# Side-chain replacements in a nanobody directed at a PTS EIIB domain

The target is a PTS EIIB type-3 domain-containing protein.

Target sequence: MKNILLCCAAGMSTSMLVSRMQKYAADQAIDVEINAISINELDSHLANIDCCLLGPQVKYKLAEVQQKLAPLNIPVAVIDIRDYGMMRGDKVLESALAM

Starting nanobody, numbered sequentially along the chain: EVQLVESGGGLVKPGGSLRLSCAASGFTFSDFAIAWFRQAPGKEREFVSAINRGGSTRYVDSVKGRFTISRDNAKNSLYLQMNSLRAEDTAVYYCAAEEWLKGSGGIKQYWGQGTLVTVSS

Computed backbone of the complex, before any changes:
């Protein structure tokens, strides 16, 4: 089972994208847990993450987050802006699984 | 009701060892990732180590090779064996449990009250 964390800008809702990722995982019988937090909360959630996806609005933090998470063996990527805007839960989940 | 109670802190000289314990109740312990955090005086709380449901462990670089996290699901207990202690390890150590909830429930975290570790000559 893979725990996938999405990190987003404060005050932004990603609940629709998470819901579509969860539906796609259920439809494909993929064993994952998917949640989203404000990127400001990342440091308190390091215990349980298998991979981390950054929303496009926090792309500028990629290098900082990579430096923090690489020693913990947590891969980090930015969500493709087209997949984010189109709420492509299938594409975002497949990207996370390839990490 | 979720409860986490830390113990085993104390005063130790540099190079010494301590074993911290965290007793958990009020939840199915085997279903949670459990972690140690620490907070030195005047500093923000920082991640130390975690062990997930499957037993995989994770350590901040500054403690790798010196600290060992383990869990005993039969005793609902988490442990941190701390060897080769240094002055910079001085902090209050907190046990934390994390539950990933489906839907709008998000992620819930539970914290103990902490146990003080002092490393000093």
């Amino acid at each position: 089972m893979k725990n996938i964390l999405l990190c987003c800008a404060a005050g932004m809702s990603t609940s629709m994208l998470v819901s579509r990722m969860q539906k796609y995982a259920a439809d494909q019988a993929i064993d994952v847990e998917i949640n989203a937090i404000s990127i400001n909360e990342l440091d308190s959630h390091l215990a349980n993450i298998d991979c981390c996806l950054l929303g496009p609005q926090v792309k500028y933090k990629l290098a900082e987050v990579q430096q923090k998470l690489a020693p913990l063996n947590i891969p980090v990527a930015v969500i493709d802006i087209r997949d984010y805007g189109m709420m492509r839960g299938d594409k975002v989940l497949e990207s996370a699984l390839a990490m | 009701e979720v409860q986490l109670v830390e113990s085993g802190g104390g005063l130790v000289k540099p190079g010494g060892s301590l074993r911290l314990s965290c007793a958990a109740s009020g939840f199915t312990f085997s279903d949670f990732a459990i972690a140690w955090f620490r907070q030195a005086p005047g500093k923000e709380r920082e991640f130390v180590s975690a062990i997930n449901r499957g037993g995989s462990t994770r350590y901040v670089d500054s403690v790798k090779g010196r600290f060992t996290i383990s869990r005993d699901n039969a005793k609902n207990s988490l442990y941190l064996q701390m060897n080769s202690l240094r002055a910079e390890d001085t902090a209050v150590y907190y046990c934390a449990a994390e539950e990933w909830l489906k839907g709008s429930g998000g992620i819930k975290q539970y914290w103990g009250q902490g146990t003080l570790v002092t490393v000093s000559s």

All structures and binding effects described here are computed predictions, not experimental measurements.

## E98K

Consider E98K, which is predicted to worsen binding greatly relative to the starting design. In the binder's CDR3, E98 hydrogen-bonds to target H45, whereas the lysine variant has no reliable pose. Reversing the charge and lengthening the side chain may both suit this site poorly.

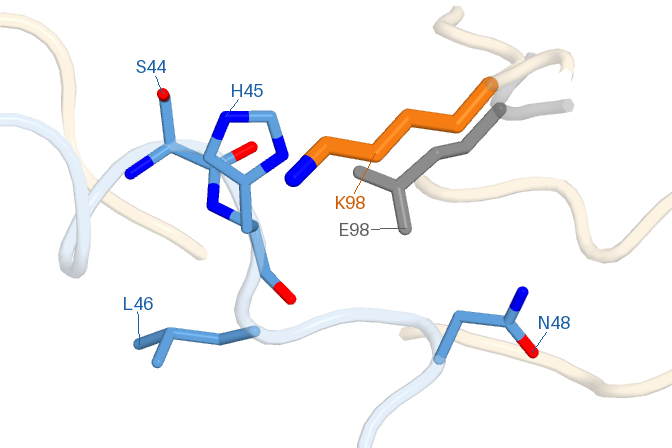
E98K overlaid near target S44, H45 and N48, with the old side chain gray, the new one orange and target residues blue. Here and below, any dashes link polar atoms that lie close in one sampled model; only those that persist from model to model count as bonds in the text.

## E98L, I107L and Q109H

Owing to E98L, I107L and Q109H, the modelled complex weakens sharply. All three original CDR3 residues meet target H45, while I107 also rests against target N35 and Q109 hydrogen-bonds to the backbone of target S44. The variant cannot be placed confidently, and no single replacement can be blamed.

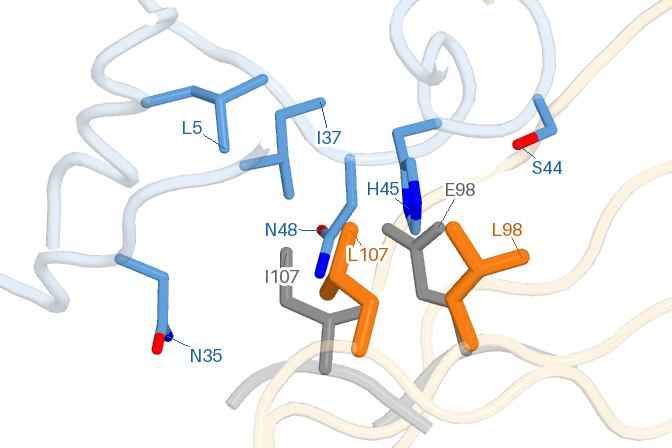
I107L and E98L overlaid near target N35, S44 and H45.

## D31T, W100F and L101G

Predicted binding after D31T, W100F and L101G is much reduced. Binder D31 has no stable contact and L101 only grazes target N35, but W100 lies across target N3, I4, L5, E33, N35 and N48. Losing the tryptophan is therefore the likeliest reason that no clear pose emerges.

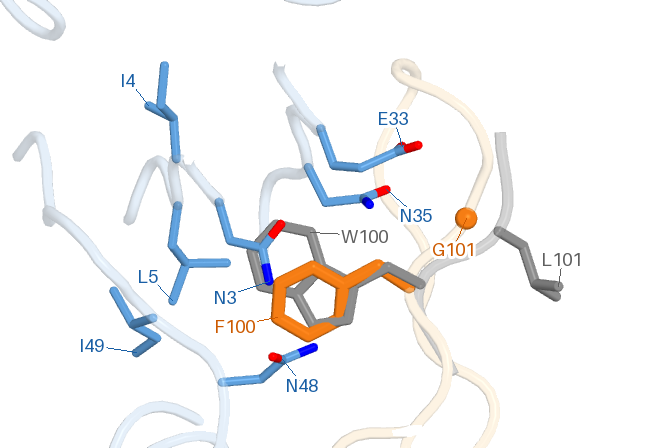
W100F and L101G overlaid near target N3, L5 and N35.

## W100F

The computed affinity of the W100F variant, set against the current lead, comes out far behind. This CDR3 replacement alone suffices to unsettle the pose. Phenylalanine remains aromatic, but its smaller ring probably cannot cover the target's strands as the indole does.

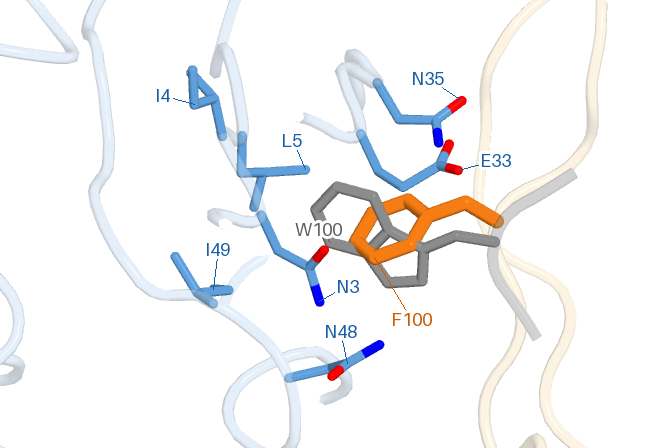
W100F overlaid near target N3, L5, E33 and N48.

## A33Y

If the binder takes on A33Y, its engagement with the target is expected to be severely impaired. The methyl group of A33, in CDR1, sits against target N48. The variant has no convincing pose, which suggests too little room for a phenolic ring.

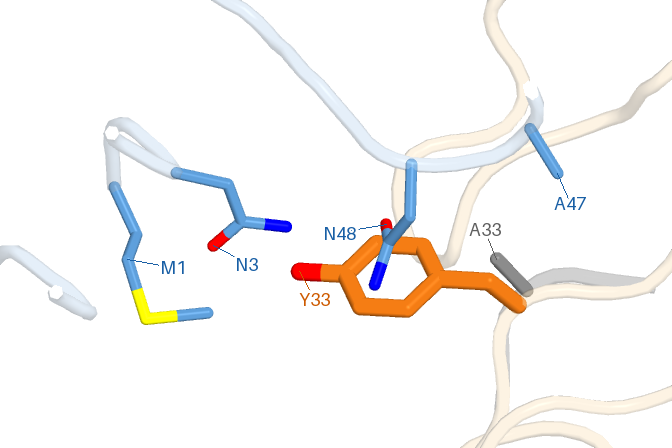
A33Y overlaid near target A47 and N48.

## I107T

Introduced into the binder, I107T gives a predicted affinity that is badly compromised. The isoleucine nestles against target N35 and H45, while the placement with threonine is uncertain. A shorter, polar side chain plausibly supplies too little packing surface.

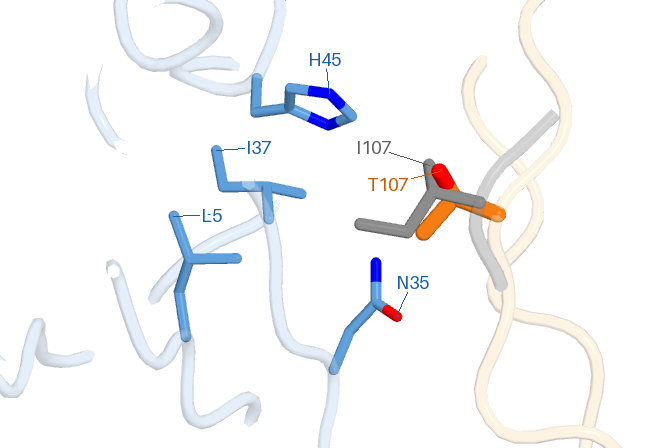
I107T beside target L5, N35, I37 and H45.

## A35L, Y59P and K102V

Consider A35L, Y59P and K102V, which together greatly worsen modelled binding. Binder A35 lightly touches target A47, Y59 brushes target P71 and L72, and K102 forms a salt bridge with target E33. Crowding by leucine, backbone distortion by proline or the lost charge could each contribute to the absence of a dependable pose.

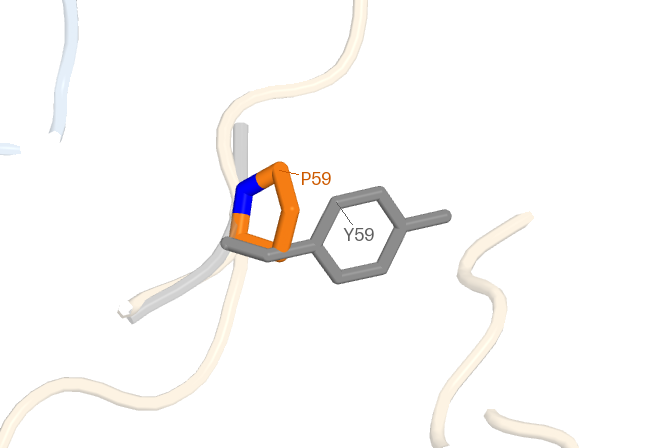
Y59P overlaid on the earlier pose, with no target residue close enough to draw.

## E98I

Owing to E98I, the predicted complex weakens markedly and loses its defined pose. Isoleucine cannot reproduce the glutamate's hydrogen bond to target H45. Since lysine also fares poorly, the acidic group may be useful, though not necessarily because of that bond.

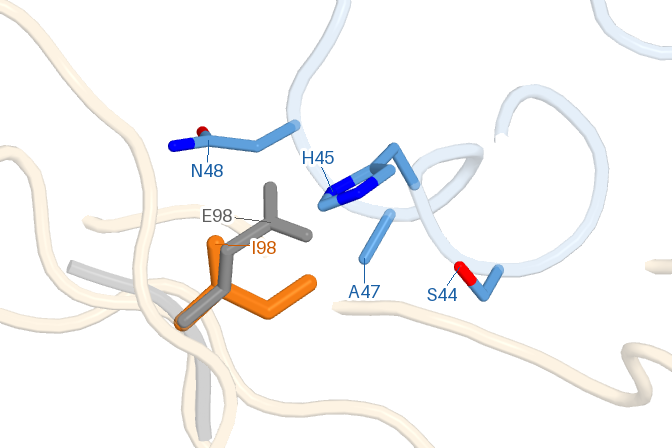
E98I overlaid near target S44, H45 and N48.

## D31T, I34M and W100F

Computed binding after D31T, I34M and W100F is greatly reduced, with no reliable placement. Binder D31 and I34, both in CDR1, make no steady contact with the target. W100F, already damaging alone, could account for the whole result.

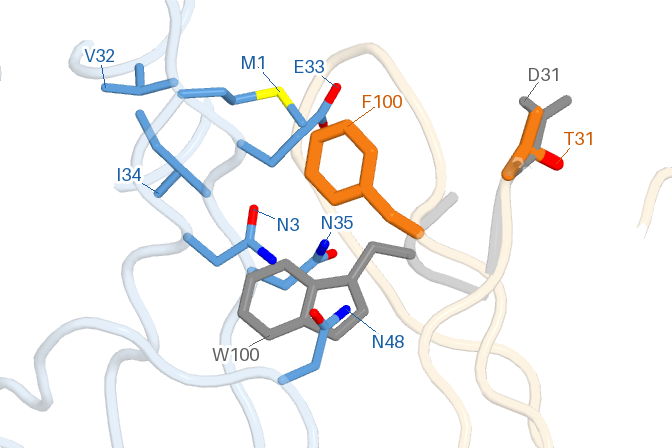
W100F and D31T overlaid near target M1, N3, E33 and N35.

## E98A, G103E and G106N

The predicted affinity of the variant with E98A, G103E and G106N falls far behind that of the current lead. Alanine removes the group that bonds to target H45, and the binder's G103 and G106, which skim target Q22 and N35 respectively, gain side chains. These may restrict the bending of CDR3, but the pose is too uncertain to tell.

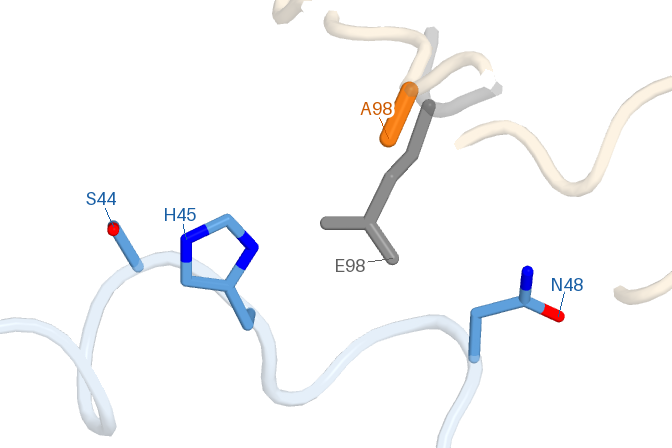
E98A overlaid near target S44, H45 and N48.

## R53F, R58K and W100Y

If the binder takes on R53F, R58K and W100Y, its engagement is predicted to suffer heavily. In CDR2, R53 scarcely reaches target M1, but R58 hydrogen-bonds to the backbone of target L46 and I49 and lies against target L72 and I74. Lysine lacks the branched guanidinium group suited to such bridging, and tyrosine, like phenylalanine, is smaller than tryptophan. Either could explain why no firm pose results.

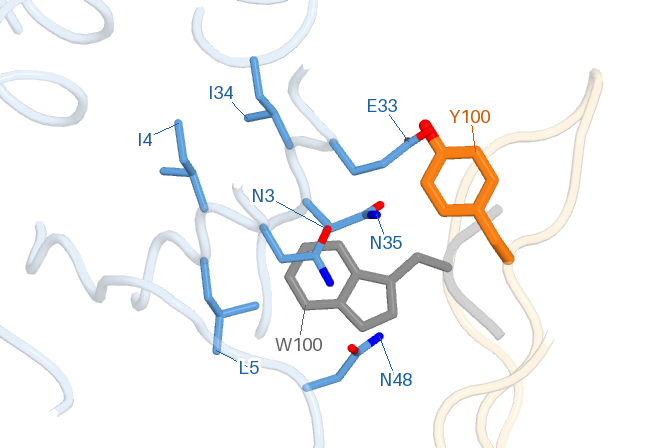
W100Y overlaid near target N3, L5, E33 and N35.

## G106D

Introduced alone, G106D gives a modelled affinity that is severely compromised, so the starting design remains the current lead. The glycine only brushes target N35, and the variant has no trustworthy pose. Contacts explain little here, but the loop may need glycine's small size or flexibility.

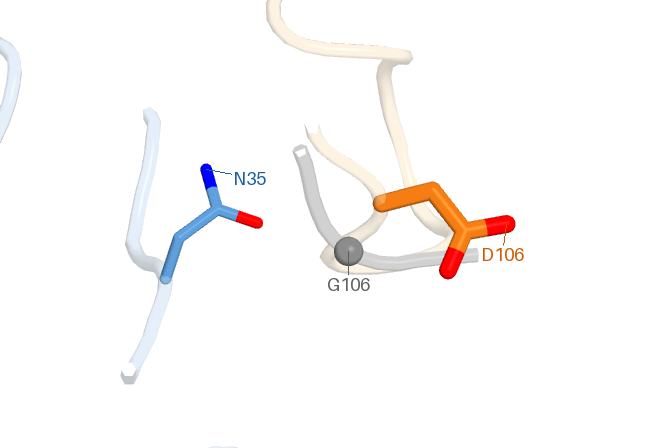
G106D beside target N35.

## S104G

Consider S104G, which is predicted to improve binding and becomes the current lead. The serine has no stable contact, whereas glycine lightly approaches target V18, Q22, E33, I34 and N35, and the backbone of binder G103 gains a hydrogen bond to target E33. Removing the side chain apparently lets CDR3 settle along the target strand.

The hydrogen bond from binder E98 to target H45 and the salt bridge from binder K102 to target E33 both disappear, so neither seems indispensable.

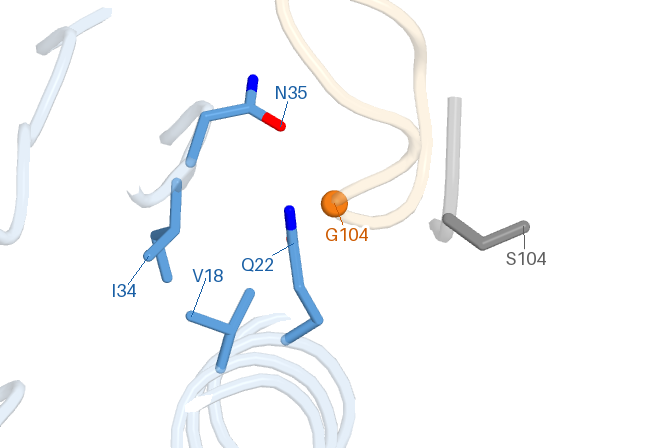
S104G near target V18, Q22, I34 and N35, with the old binder laid onto the new pose.

## G54D

Owing to G54D, the modelled complex weakens, and the replacement is not kept. Neither residue at this CDR2 position steadily contacts the target. Elsewhere, binder E98 regains its bond to target H45 while W100 loses its packing against target N48, which suggests an indirect effect on how the binder sits.

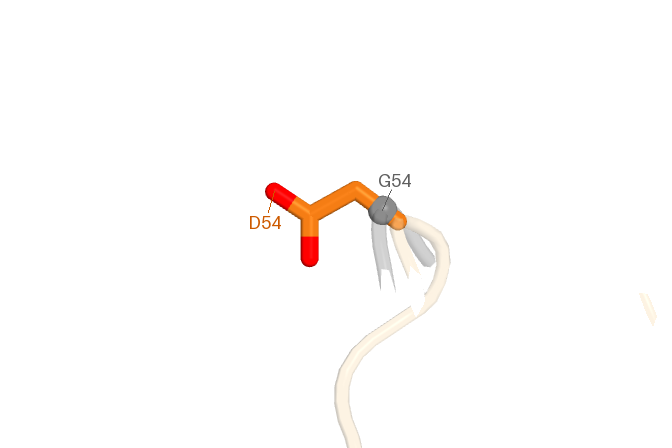
G54D, with no target residue close enough to draw.

## R53V, W100N and G106T

Predicted binding after R53V, W100N and G106T is much reduced, and the pose becomes unreliable. Binder R53 only grazes target M1, so the CDR3 replacements are the stronger suspects. Asparagine gives up the broad surface of W100, and threonine may disturb the backbone hydrogen bond that G106 makes to target N35 in the current lead.

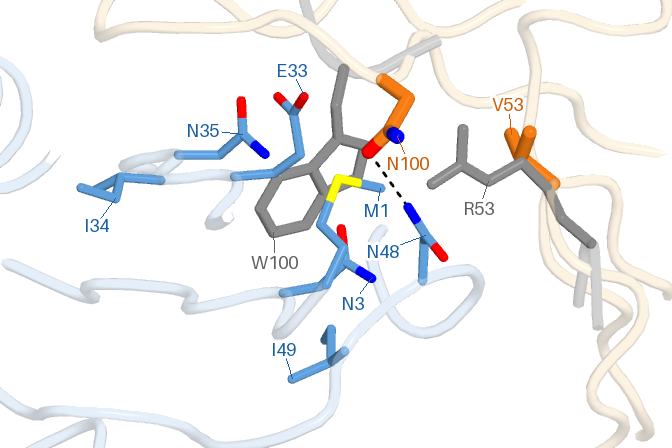
W100N and R53V beside target M1, N3, E33 and N35.

## A50R, R53M and G104Y

With A50R, R53M and G104Y, computed affinity comes out far behind the current lead, and no clear pose is found. Binder A50 fits against target A47 and G104 lies near target V18 and Q22, so bulky replacements could crowd either site. Any contribution from R53M, near target M1, cannot be separated.

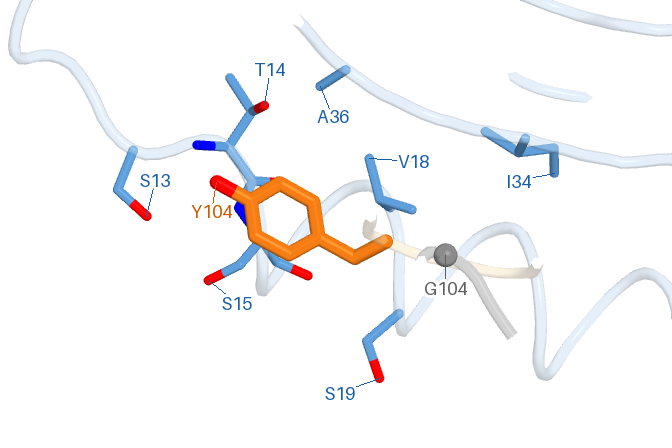
G104Y overlaid near target S15, V18 and I34.

## I34M, K102R and G105N

If the binder takes on I34M, K102R and G105N, its engagement is expected to be enhanced, and all three are carried forward. Binder N105 makes a backbone hydrogen bond to target N35, which the glycine only skimmed. Binder R102 keeps a light touch on target E33 and adds one on M1, while binder position 34 still has no steady contact.

The new bond may outweigh the loss of packing between binder D61 and target P71, although no variant isolates it.

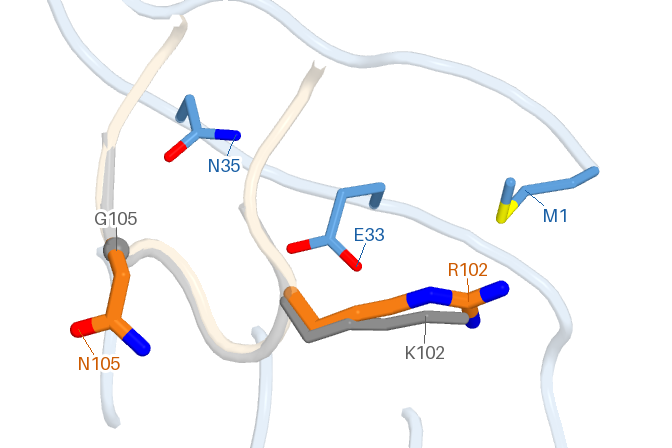
K102R and G105N beside target M1, E33 and N35.

## S56R, Y59F and E99L

Introduced together, S56R, Y59F and E99L give a predicted affinity that is improved, and they are retained. In CDR2, R56 forms a salt bridge with target D50 where serine had no stable contact, and F59 brushes target P71 and L72 as tyrosine did. Binder position 99 makes no steady contact before or after, while framework W111 gains packing against target S44. The salt bridge is the most direct explanation, but the credit belongs to the group.

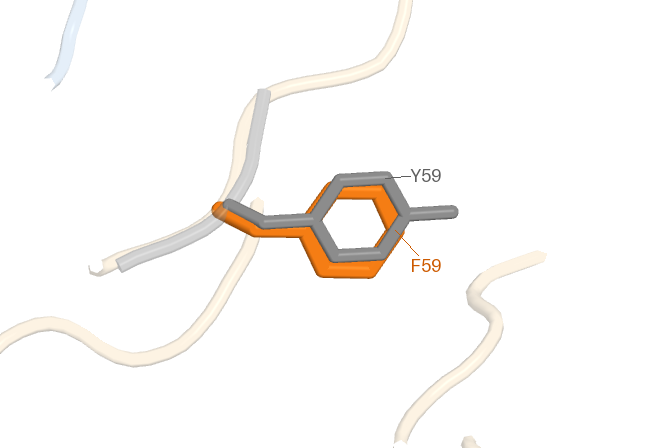
Y59F, with no target residue close enough to draw.

## The final design and what the target favors

The best design overall combines I34M, S56R, Y59F, E99L, K102R, S104G and G105N. It has a confidently modelled interface and is predicted to bind far better than the starting nanobody.

Final sequence: EVQLVESGGGLVKPGGSLRLSCAASGFTFSDFAMAWFRQAPGKEREFVSAINRGGRTRFVDSVKGRFTISRDNAKNSLYLQMNSLRAEDTAVYYCAAELWLRGGNGIKQYWGQGTLVTVSS

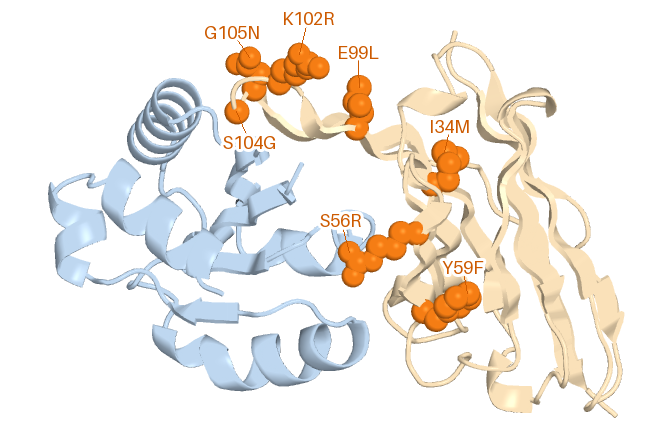
The whole final complex, with the target pale blue, the binder pale orange and side chains that differ from the start as orange spheres.

The predictions favor a CDR3 with tryptophan at 100 spread across the target's strands and isoleucine at 107 against target N35 and H45. Between them, binder residues 103 to 106 make backbone hydrogen bonds to target E33 and N35, with glycine preferred at 104 and 106 and asparagine accommodated at 105.

Around this loop, the favored design uses R58, K64 and Q109 to hydrogen-bond to the target backbone, and a positive charge at 56 to meet target D50. Its alanines at 33 and 50 fit against target N48 and A47, while the framework aromatics F37, F47 and W111 cover target S44, L46 and L72.

The predictions argue against shrinking binder W100, placing threonine at 107, adding bulk at 33 or introducing aspartate at 54 or 106. Large residues at 50 and 104 are also suspect, though only tested together. Glutamate is best retained at 98, where every variant with a replacement fares poorly, even though its hydrogen bond is absent from the final interface.